The target is the type III secretion chaperone SycN from Hyphomicrobiales.

Target sequence: MAEFAAGAQMVVDAFAASLGLPSKPARDGSYSFAFRQSGVLTLTPGSDGRALISLARKPARPDRTAELKALAAARRDPTTNRFLHAGLATDGSLVFTIGLEAGAFDVPTLDACFHQLVAVHASVA

Starting nanobody, numbered sequentially along the chain: QVQLQESGGGLVQAGGSLRLSCAASGNNFRTLSMGWYRQAPGKEREFVAAITSTGSTYYADSVKGRFTISRDNAKNTVYLQMNSLKPEDTAVYYCASYGELYWGQGTQVTVSS

Co-folded model of the target and the binder:
Amino acid sequence: MAEFAAGAQMVVDAFAASLGLPSKPARDGSYSFAFRQSGVLTLTPGSDGRALISLARKPARPDRTAELKALAAARRDPTTNRFLHAGLATDGSLVFTIGLEAGAFDVPTLDACFHQLVAVHASVA
Amino acid sequence: QVQLQESGGGLVQAGGSLRLSCAASGNNFRTLSMGWYRQAPGKEREFVAAITSTGSTYYADSVKGRFTISRDNAKNTVYLQMNSLKPEDTAVYYCASYGELYWGQGTQVTVSS
Repeated sequence: MAEFAAGAQMVVDAFAASLGLPSKPARDGSYSFAFRQSGVLTLTPGSDGRALISLARKPARPDRTAELKALAAARRDPTTNRFLHAGLATDGSLVFTIGLEAGAFDVPTLDACFHQLVAVHASVA
Repeated sequence: QVQLQESGGGLVQAGGSLRLSCAASGNNFRTLSMGWYRQAPGKEREFVAAITSTGSTYYADSVKGRFTISRDNAKNTVYLQMNSLKPEDTAVYYCASYGELYWGQGTQVTVSS
């Protein structure tokens, strides 16, 4: 079972504090943040210092066009060389996920990823 | 724990400019990332702009190049400078923490043609 190292936990705490949100890991070592407008952001520890950052939003009603746009949005960002993954959860939420390499885990990177995830949700809505 | 109050809304002609202010009360404003959101009648509230505690800024595509978010930590205030206003910018504008937990009551902006 992966977990964030102590330094990465400090980064998550600083990120949460900058948002004005509490920070408490789940039993599996992940952190989740519920936003009133943006959805649920999840930070998931991986192996070898890697991590996932995901943003899930549930549409007010099923929207087949948005689902197709979401699947088409999966791509590698050539500026950051990070891949944007797209998925559909069983509850109908659209989920976008970015993988973070070891050494990229800092507050500015988390801020940038959060905005990228918000923007991609807006583009498929 | 953090209270937010917007001001500066009003009626303005298309092409005009308006500056919104958001006064924050509470501790640690300097470390808090802040945002502006807007809601037109019958539409979902949407993100407009954010400024992080370190000064990075983010904008919705619809306002890039026209709107500028800034902050004055000495005054515990966030600003939204809105230039080249269009009728589609008409909305209630809300100040919020970037975590979307703390919200102001909103200020109306109306852009007439």

All structures and effects on binding described here are computed predictions, not laboratory measurements.

What does G99N do in the binder's CDR3? The mutant is far inferior by the score, and the starting design remains the baseline. Gly99 forms a backbone-to-backbone hydrogen bond with the target's Leu19, whereas with Asn99 the binder cannot be placed reliably. Glycine takes little room and allows unusual backbone angles, so a side chain here probably crowds the target or distorts the loop.

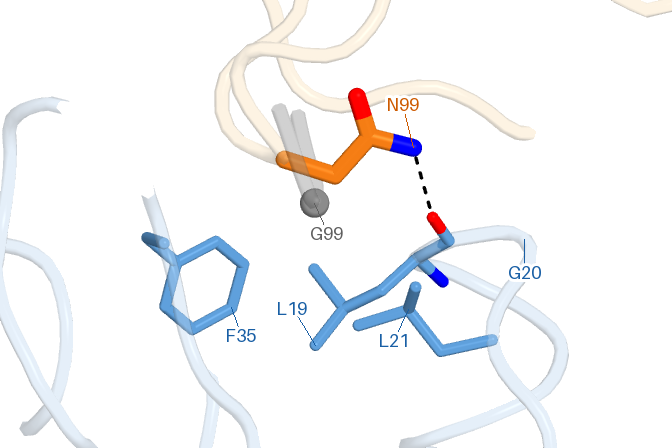
G99N near the target's Leu19, Gly20, Leu21 and Phe35, with the old residue in gray, the new one in orange and target residues in blue. These views use one predicted model apiece and draw its polar contacts as dashes; some don't hold up in repeat predictions, and the text doesn't count them.

How do S53N in CDR2 and L101E in CDR3 fare together? The calculation strongly disfavors them, and the baseline stays. Ser53 only brushes the target's Ser18, while Leu101 rests against the target's Leu21. The mutant enlarges the first side chain and puts a charge on the second, and it has no dependable pose. This pair alone cannot show which substitution is responsible.

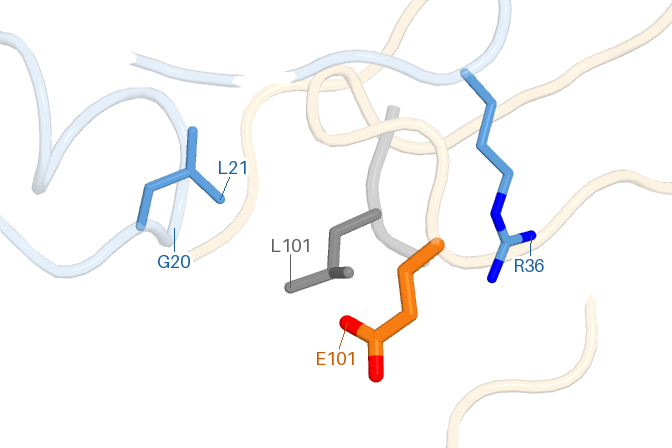
L101E beside the target's Gly20, Leu21 and Arg36.

What follows from Y98F with G99R, both in CDR3? The modelled interaction gets much weaker, so neither is kept. Tyr98 lies against the target's Leu19 and Phe114, next to the backbone bond from Gly99, but the mutant's placement is uncertain. Phenylalanine retains the ring, while arginine adds great bulk where asparagine already fares poorly. G99R is therefore the likelier cause, though it is not isolated.

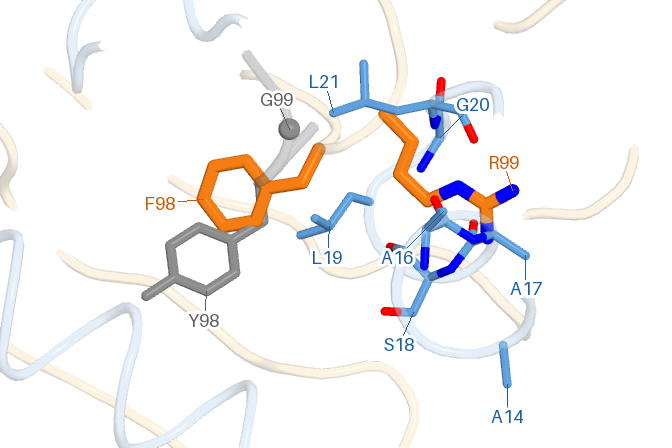
Y98F and G99R laid onto the baseline pose, near the target's Ala14 and the stretch from Ala16 to Leu21.

What is the effect of Y58N in CDR2? This mutant is far inferior by the score and is set aside. Tyr58 covers Asp111, Ala112 and His115 on a target helix; with Asn58, no reliable arrangement emerges. A broad aromatic ring can span neighboring helical turns, and a short polar amide probably cannot replace that surface.

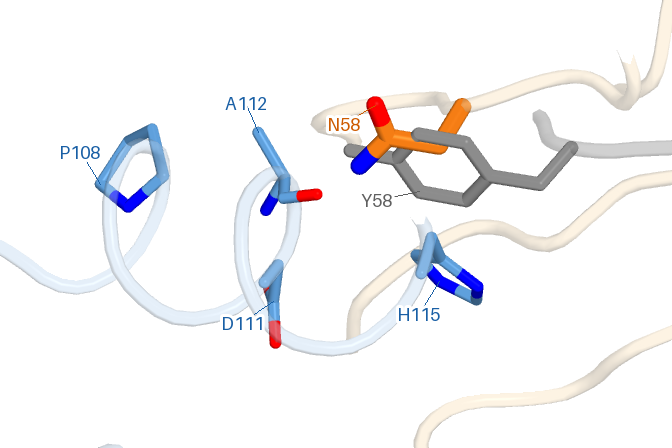
Y58N facing the target's Pro108, Asp111, Ala112 and His115.

What happens with L101E alone? The modelled interaction gets stronger, and this mutant becomes the baseline. In place of leucine's contact with the target's Leu21, Glu101 forms a salt bridge with the target's Arg36 and hydrogen-bonds to it through its own backbone. The binder's Glu100 also settles against the target's Ser38, while framework Trp103 loses contact with the target's Gln37.

An acid within reach of arginine plausibly repays the lost hydrophobic contact. The result also suggests that the earlier pair suffers from S53N, alone or in combination.

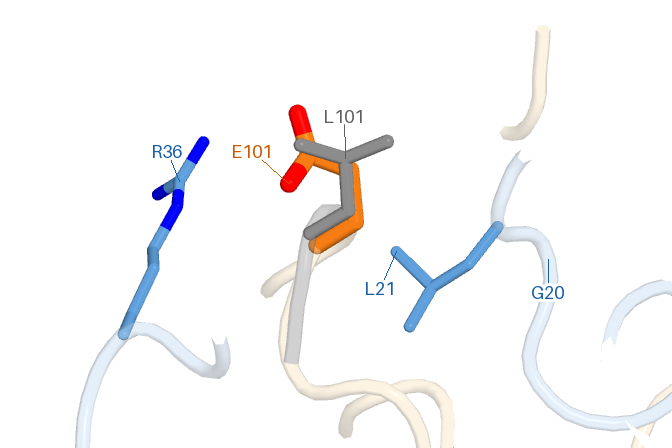
L101E with the target's Gly20, Leu21 and Arg36.

How does the design respond to L32N in CDR1 with T52N in CDR2? The calculation disfavors it by a wide margin, and the L101E baseline stands. Leu32 grazes the target from Ala17 to Gly20, and Thr52 sits against the target's Asp111. The mutant adopts a different pose, in which Asn32 has no consistent partner and Asn52 just reaches the target's Pro108. Losing nonpolar surface at both sites may unsettle the binder, but their effects cannot be separated.

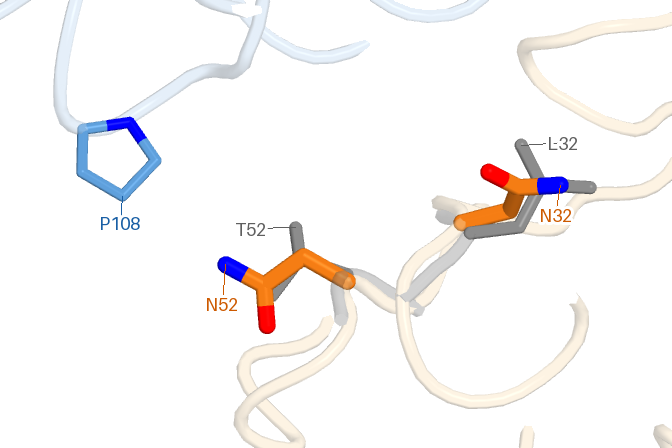
L32N and T52N near the target's Pro108, with the previous binder laid onto the new pose.

What comes of pairing T54K in CDR2 with G99N? The mutant is much inferior by the score, and both substitutions are dropped. Thr54 has no lasting contact with the target, whereas Gly99 bonds to the backbone of the target's Leu19. Once again the complex has no trustworthy pose. G99N has that effect by itself in the starting design, so little can be learned about Lys54.

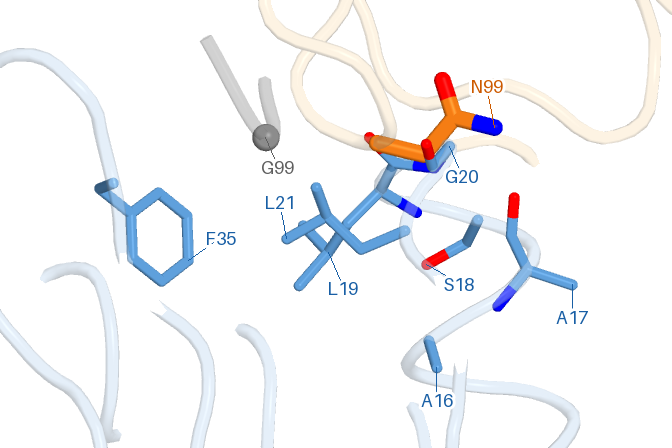
G99N laid onto the baseline pose, beside target residues Ala16 to Leu21 and Phe35.

Where does Y58N with E100D in CDR3 lead? The modelled interaction gets far weaker, leaving the baseline unchanged. Here Tyr58 adds a hydrogen bond to the backbone of the target's Ala112 to its helix contacts. Glu100 nestles against the target's Phe35, Gln37 and Ser38, hydrogen-bonding to the backbone of the latter two and to the serine side chain.

The mutant cannot be positioned with confidence. Aspartate keeps the charge but may be too short to reach those partners, although Y58N could account for the whole loss.

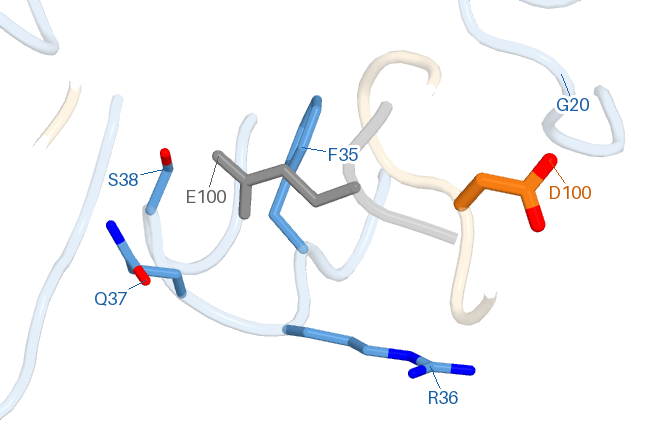
E100D laid onto the baseline pose, near the target's Gly20 and the loop from Phe35 to Ser38.

What do the lysines of L32K and G99K bring? The calculation heavily disfavors the pair, and it is not retained. Leu32 and Gly99 both meet the target around Leu19, through a light touch and a backbone bond respectively, and the mutant finds no settled placement. Long, charged side chains probably suit this largely nonpolar stretch poorly, though losing the glycine may be enough.

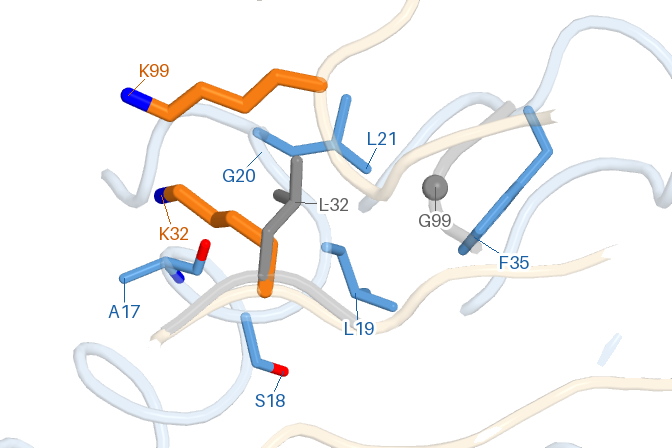
G99K and L32K laid onto the baseline pose, by target residues Ala17 to Leu21 and Phe35.

How does L32Q with T52A compare? It is far inferior by the score, so the baseline holds. Glutamine makes position 32 polar where leucine skims the target's Ala17 to Gly20, and alanine trims the threonine that meets the target's Asp111. The resulting pose is unreliable. Both mutants that alter these positions together fare badly, but neither reveals which position matters more.

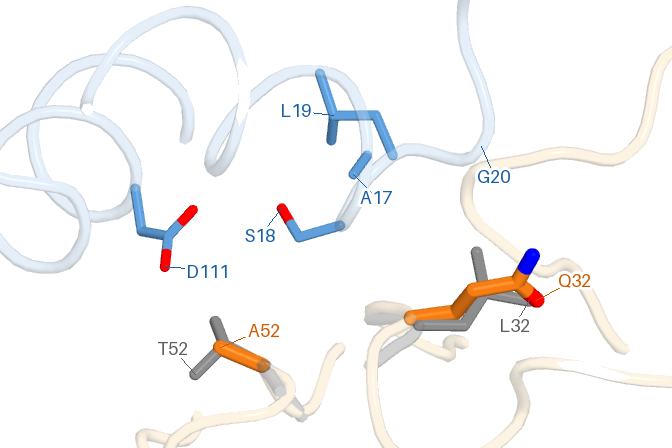
L32Q and T52A laid onto the baseline pose, with target residues Ala17 to Gly20 and Asp111.

What does serine do at position 58, in Y58S? The modelled interaction gets much weaker, and tyrosine stays. Tyr58 lies across the target's Asp111, Ala112 and His115 and hydrogen-bonds to the Ala112 backbone, while Ser58 yields no convincing complex. Serine also has a hydroxyl, but on a much shorter side chain. Together with Y58N, this suggests that the site needs the ring's area and reach.

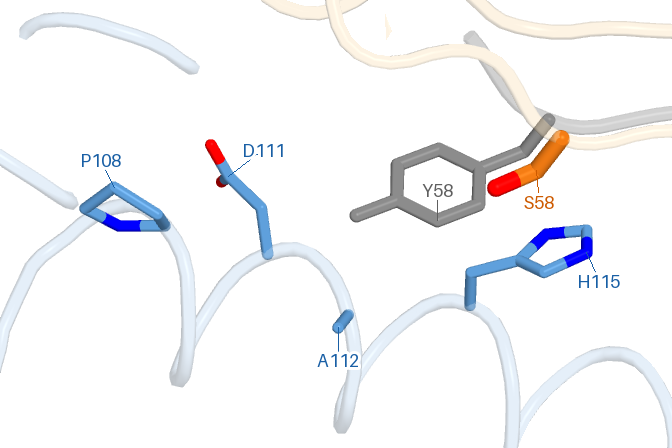
Y58S opposite the target's Pro108, Asp111, Ala112 and His115.

What is the result of L32V with G99R? The calculation strongly disfavors this mutant, and it is discarded. Its placement is too uncertain to show either the light contact at position 32 or the backbone bond from position 99 to the target's Leu19. Valine preserves leucine's nonpolar character, so suspicion falls mainly on arginine. Every replacement of Gly99 so far is consistent with a lack of room there.

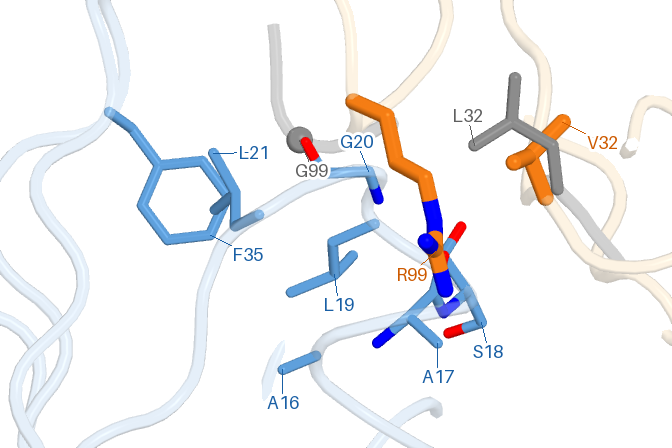
G99R and L32V laid onto the baseline pose, near target residues Ala16 to Leu21 and Phe35.

What happens when L32I accompanies Y98R? The mutant is superior by the score and becomes the baseline, with Glu101 carried along. Ile32 skims the target's Ala17 to Gly20 as leucine does, and Arg98 takes over tyrosine's contacts with the target's Leu19 and Phe114. In the binder's framework, Phe47 gains the target's Val118 and Trp103 regains its Gln37, while in CDR2 Tyr58 loses its hydrogen bond to the target's Ala112.

Arginine's long aliphatic stem can lie against hydrophobic residues, which may explain why it fits. The gain could reflect a small shift across the interface, and neither substitution can be credited alone.

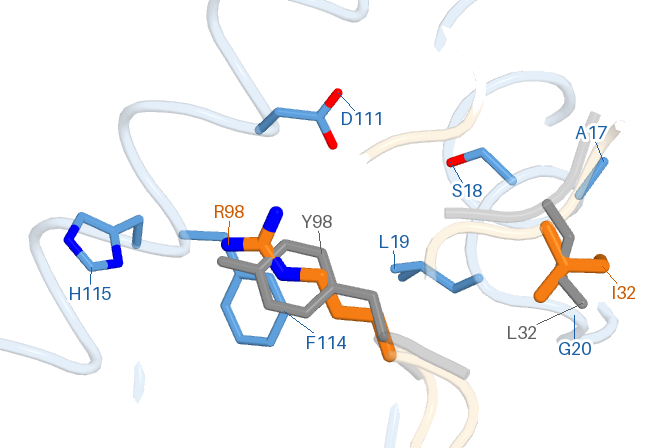
Y98R and L32I with target residues Ala17 to Gly20, Asp111, Phe114 and His115.

What difference does N28T make in CDR1? The modelled interaction is essentially unchanged, and the baseline keeps Asn28. Neither asparagine nor threonine maintains contact with the target, so this exchange of small polar residues probably falls outside the interface.

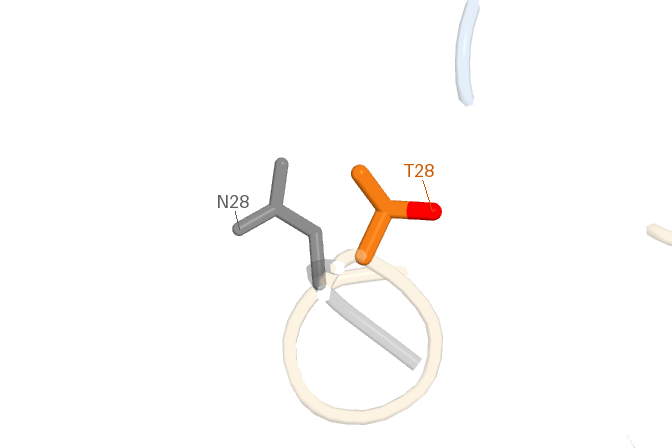
N28T, with no target residue close enough to be drawn.

How does S33A in CDR1 fare? It is about level by the score and is not adopted. Ser33 and Ala33 make the same backbone-to-backbone hydrogen bond with the target's Ser18. That bond does not use the binder's side chain, which likely explains why the hydroxyl is dispensable.

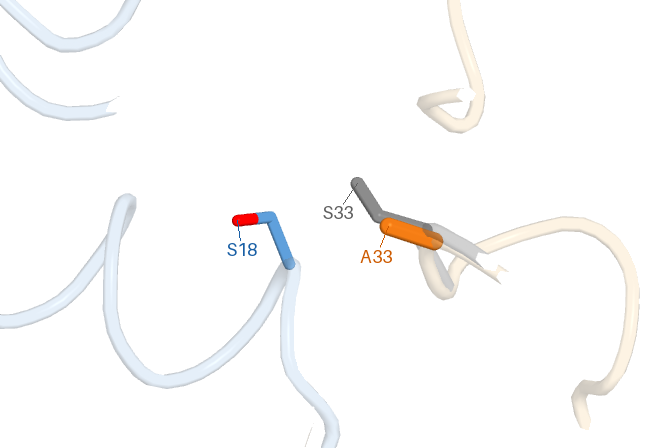
S33A next to the target's Ser18.

What do Y58H and E100Y do together? The calculation disfavors them sharply, and the baseline is retained. Tyr58 covers the target's Asp111, Ala112 and His115, while Glu100 hydrogen-bonds to the target's backbone from Arg36 to Ser38 and to the Ser38 side chain. The mutant has no credible pose. Histidine offers a smaller, more polar ring, and tyrosine replaces a carboxylate suited to accepting backbone hydrogen bonds; either change could be responsible.

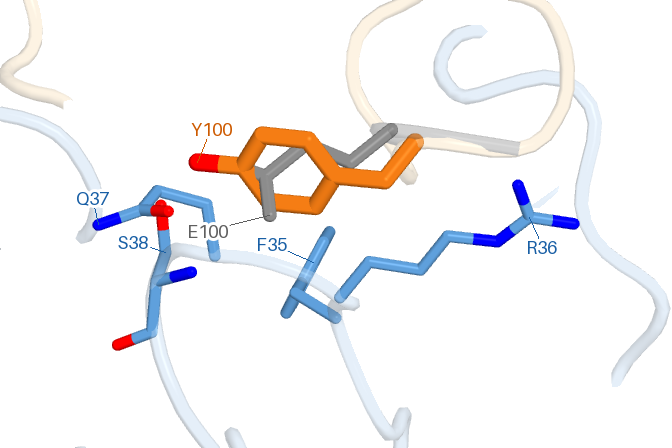
E100Y laid onto the baseline pose, beside the target's Phe35, Arg36, Gln37 and Ser38.

The best design overall carries L32I, Y98R and L101E. It is far superior to the starting design by the score, and its interface is predicted with confidence.

Final sequence: QVQLQESGGGLVQAGGSLRLSCAASGNNFRTISMGWYRQAPGKEREFVAAITSTGSTYYADSVKGRFTISRDNAKNTVYLQMNSLKPEDTAVYYCASRGEEYWGQGTQVTVSS

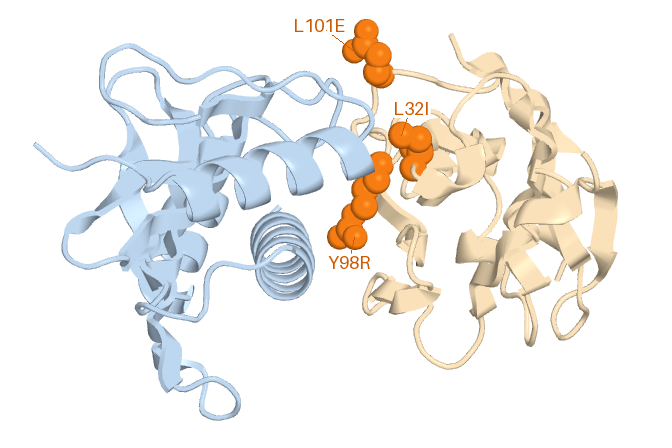
The final complex, with the target in pale blue, the binder in pale orange and side chains that differ from the start as orange spheres.

Against this target, the predictions favor a binder whose positions 33 and 99 hydrogen-bond to the backbone of the target's Ser18 and Leu19. Serine or alanine serves at 33, but only glycine succeeds at 99 among the residues tried. Beside it, position 98 needs enough nonpolar surface to meet the target's Leu19 and Phe114, as tyrosine and arginine both provide. Leucine or isoleucine suits position 32.

For the target's loop from Phe35 to Ser38, the predictions favor glutamate at binder positions 100 and 101. Glu100 supplies a web of hydrogen bonds, though it is never varied alone. Glu101 keeps its backbone bond to the target's Arg36 in the final model, where the salt bridge no longer appears.

Along the target's helix, the favored residue at binder position 58 is tyrosine, supported by framework Phe47 against the target's His115 and Val118. The framework also contributes Arg45 and Trp103 against the target's Gln37, and a salt bridge from Glu44 to the target's Arg57, although none of these framework positions is varied.

The clearest changes to avoid are adding a side chain at 99 and putting a small polar residue at 58. Paired substitutions also counsel caution over polar residues at 32 and over replacing Thr52, Ser53 or Glu100.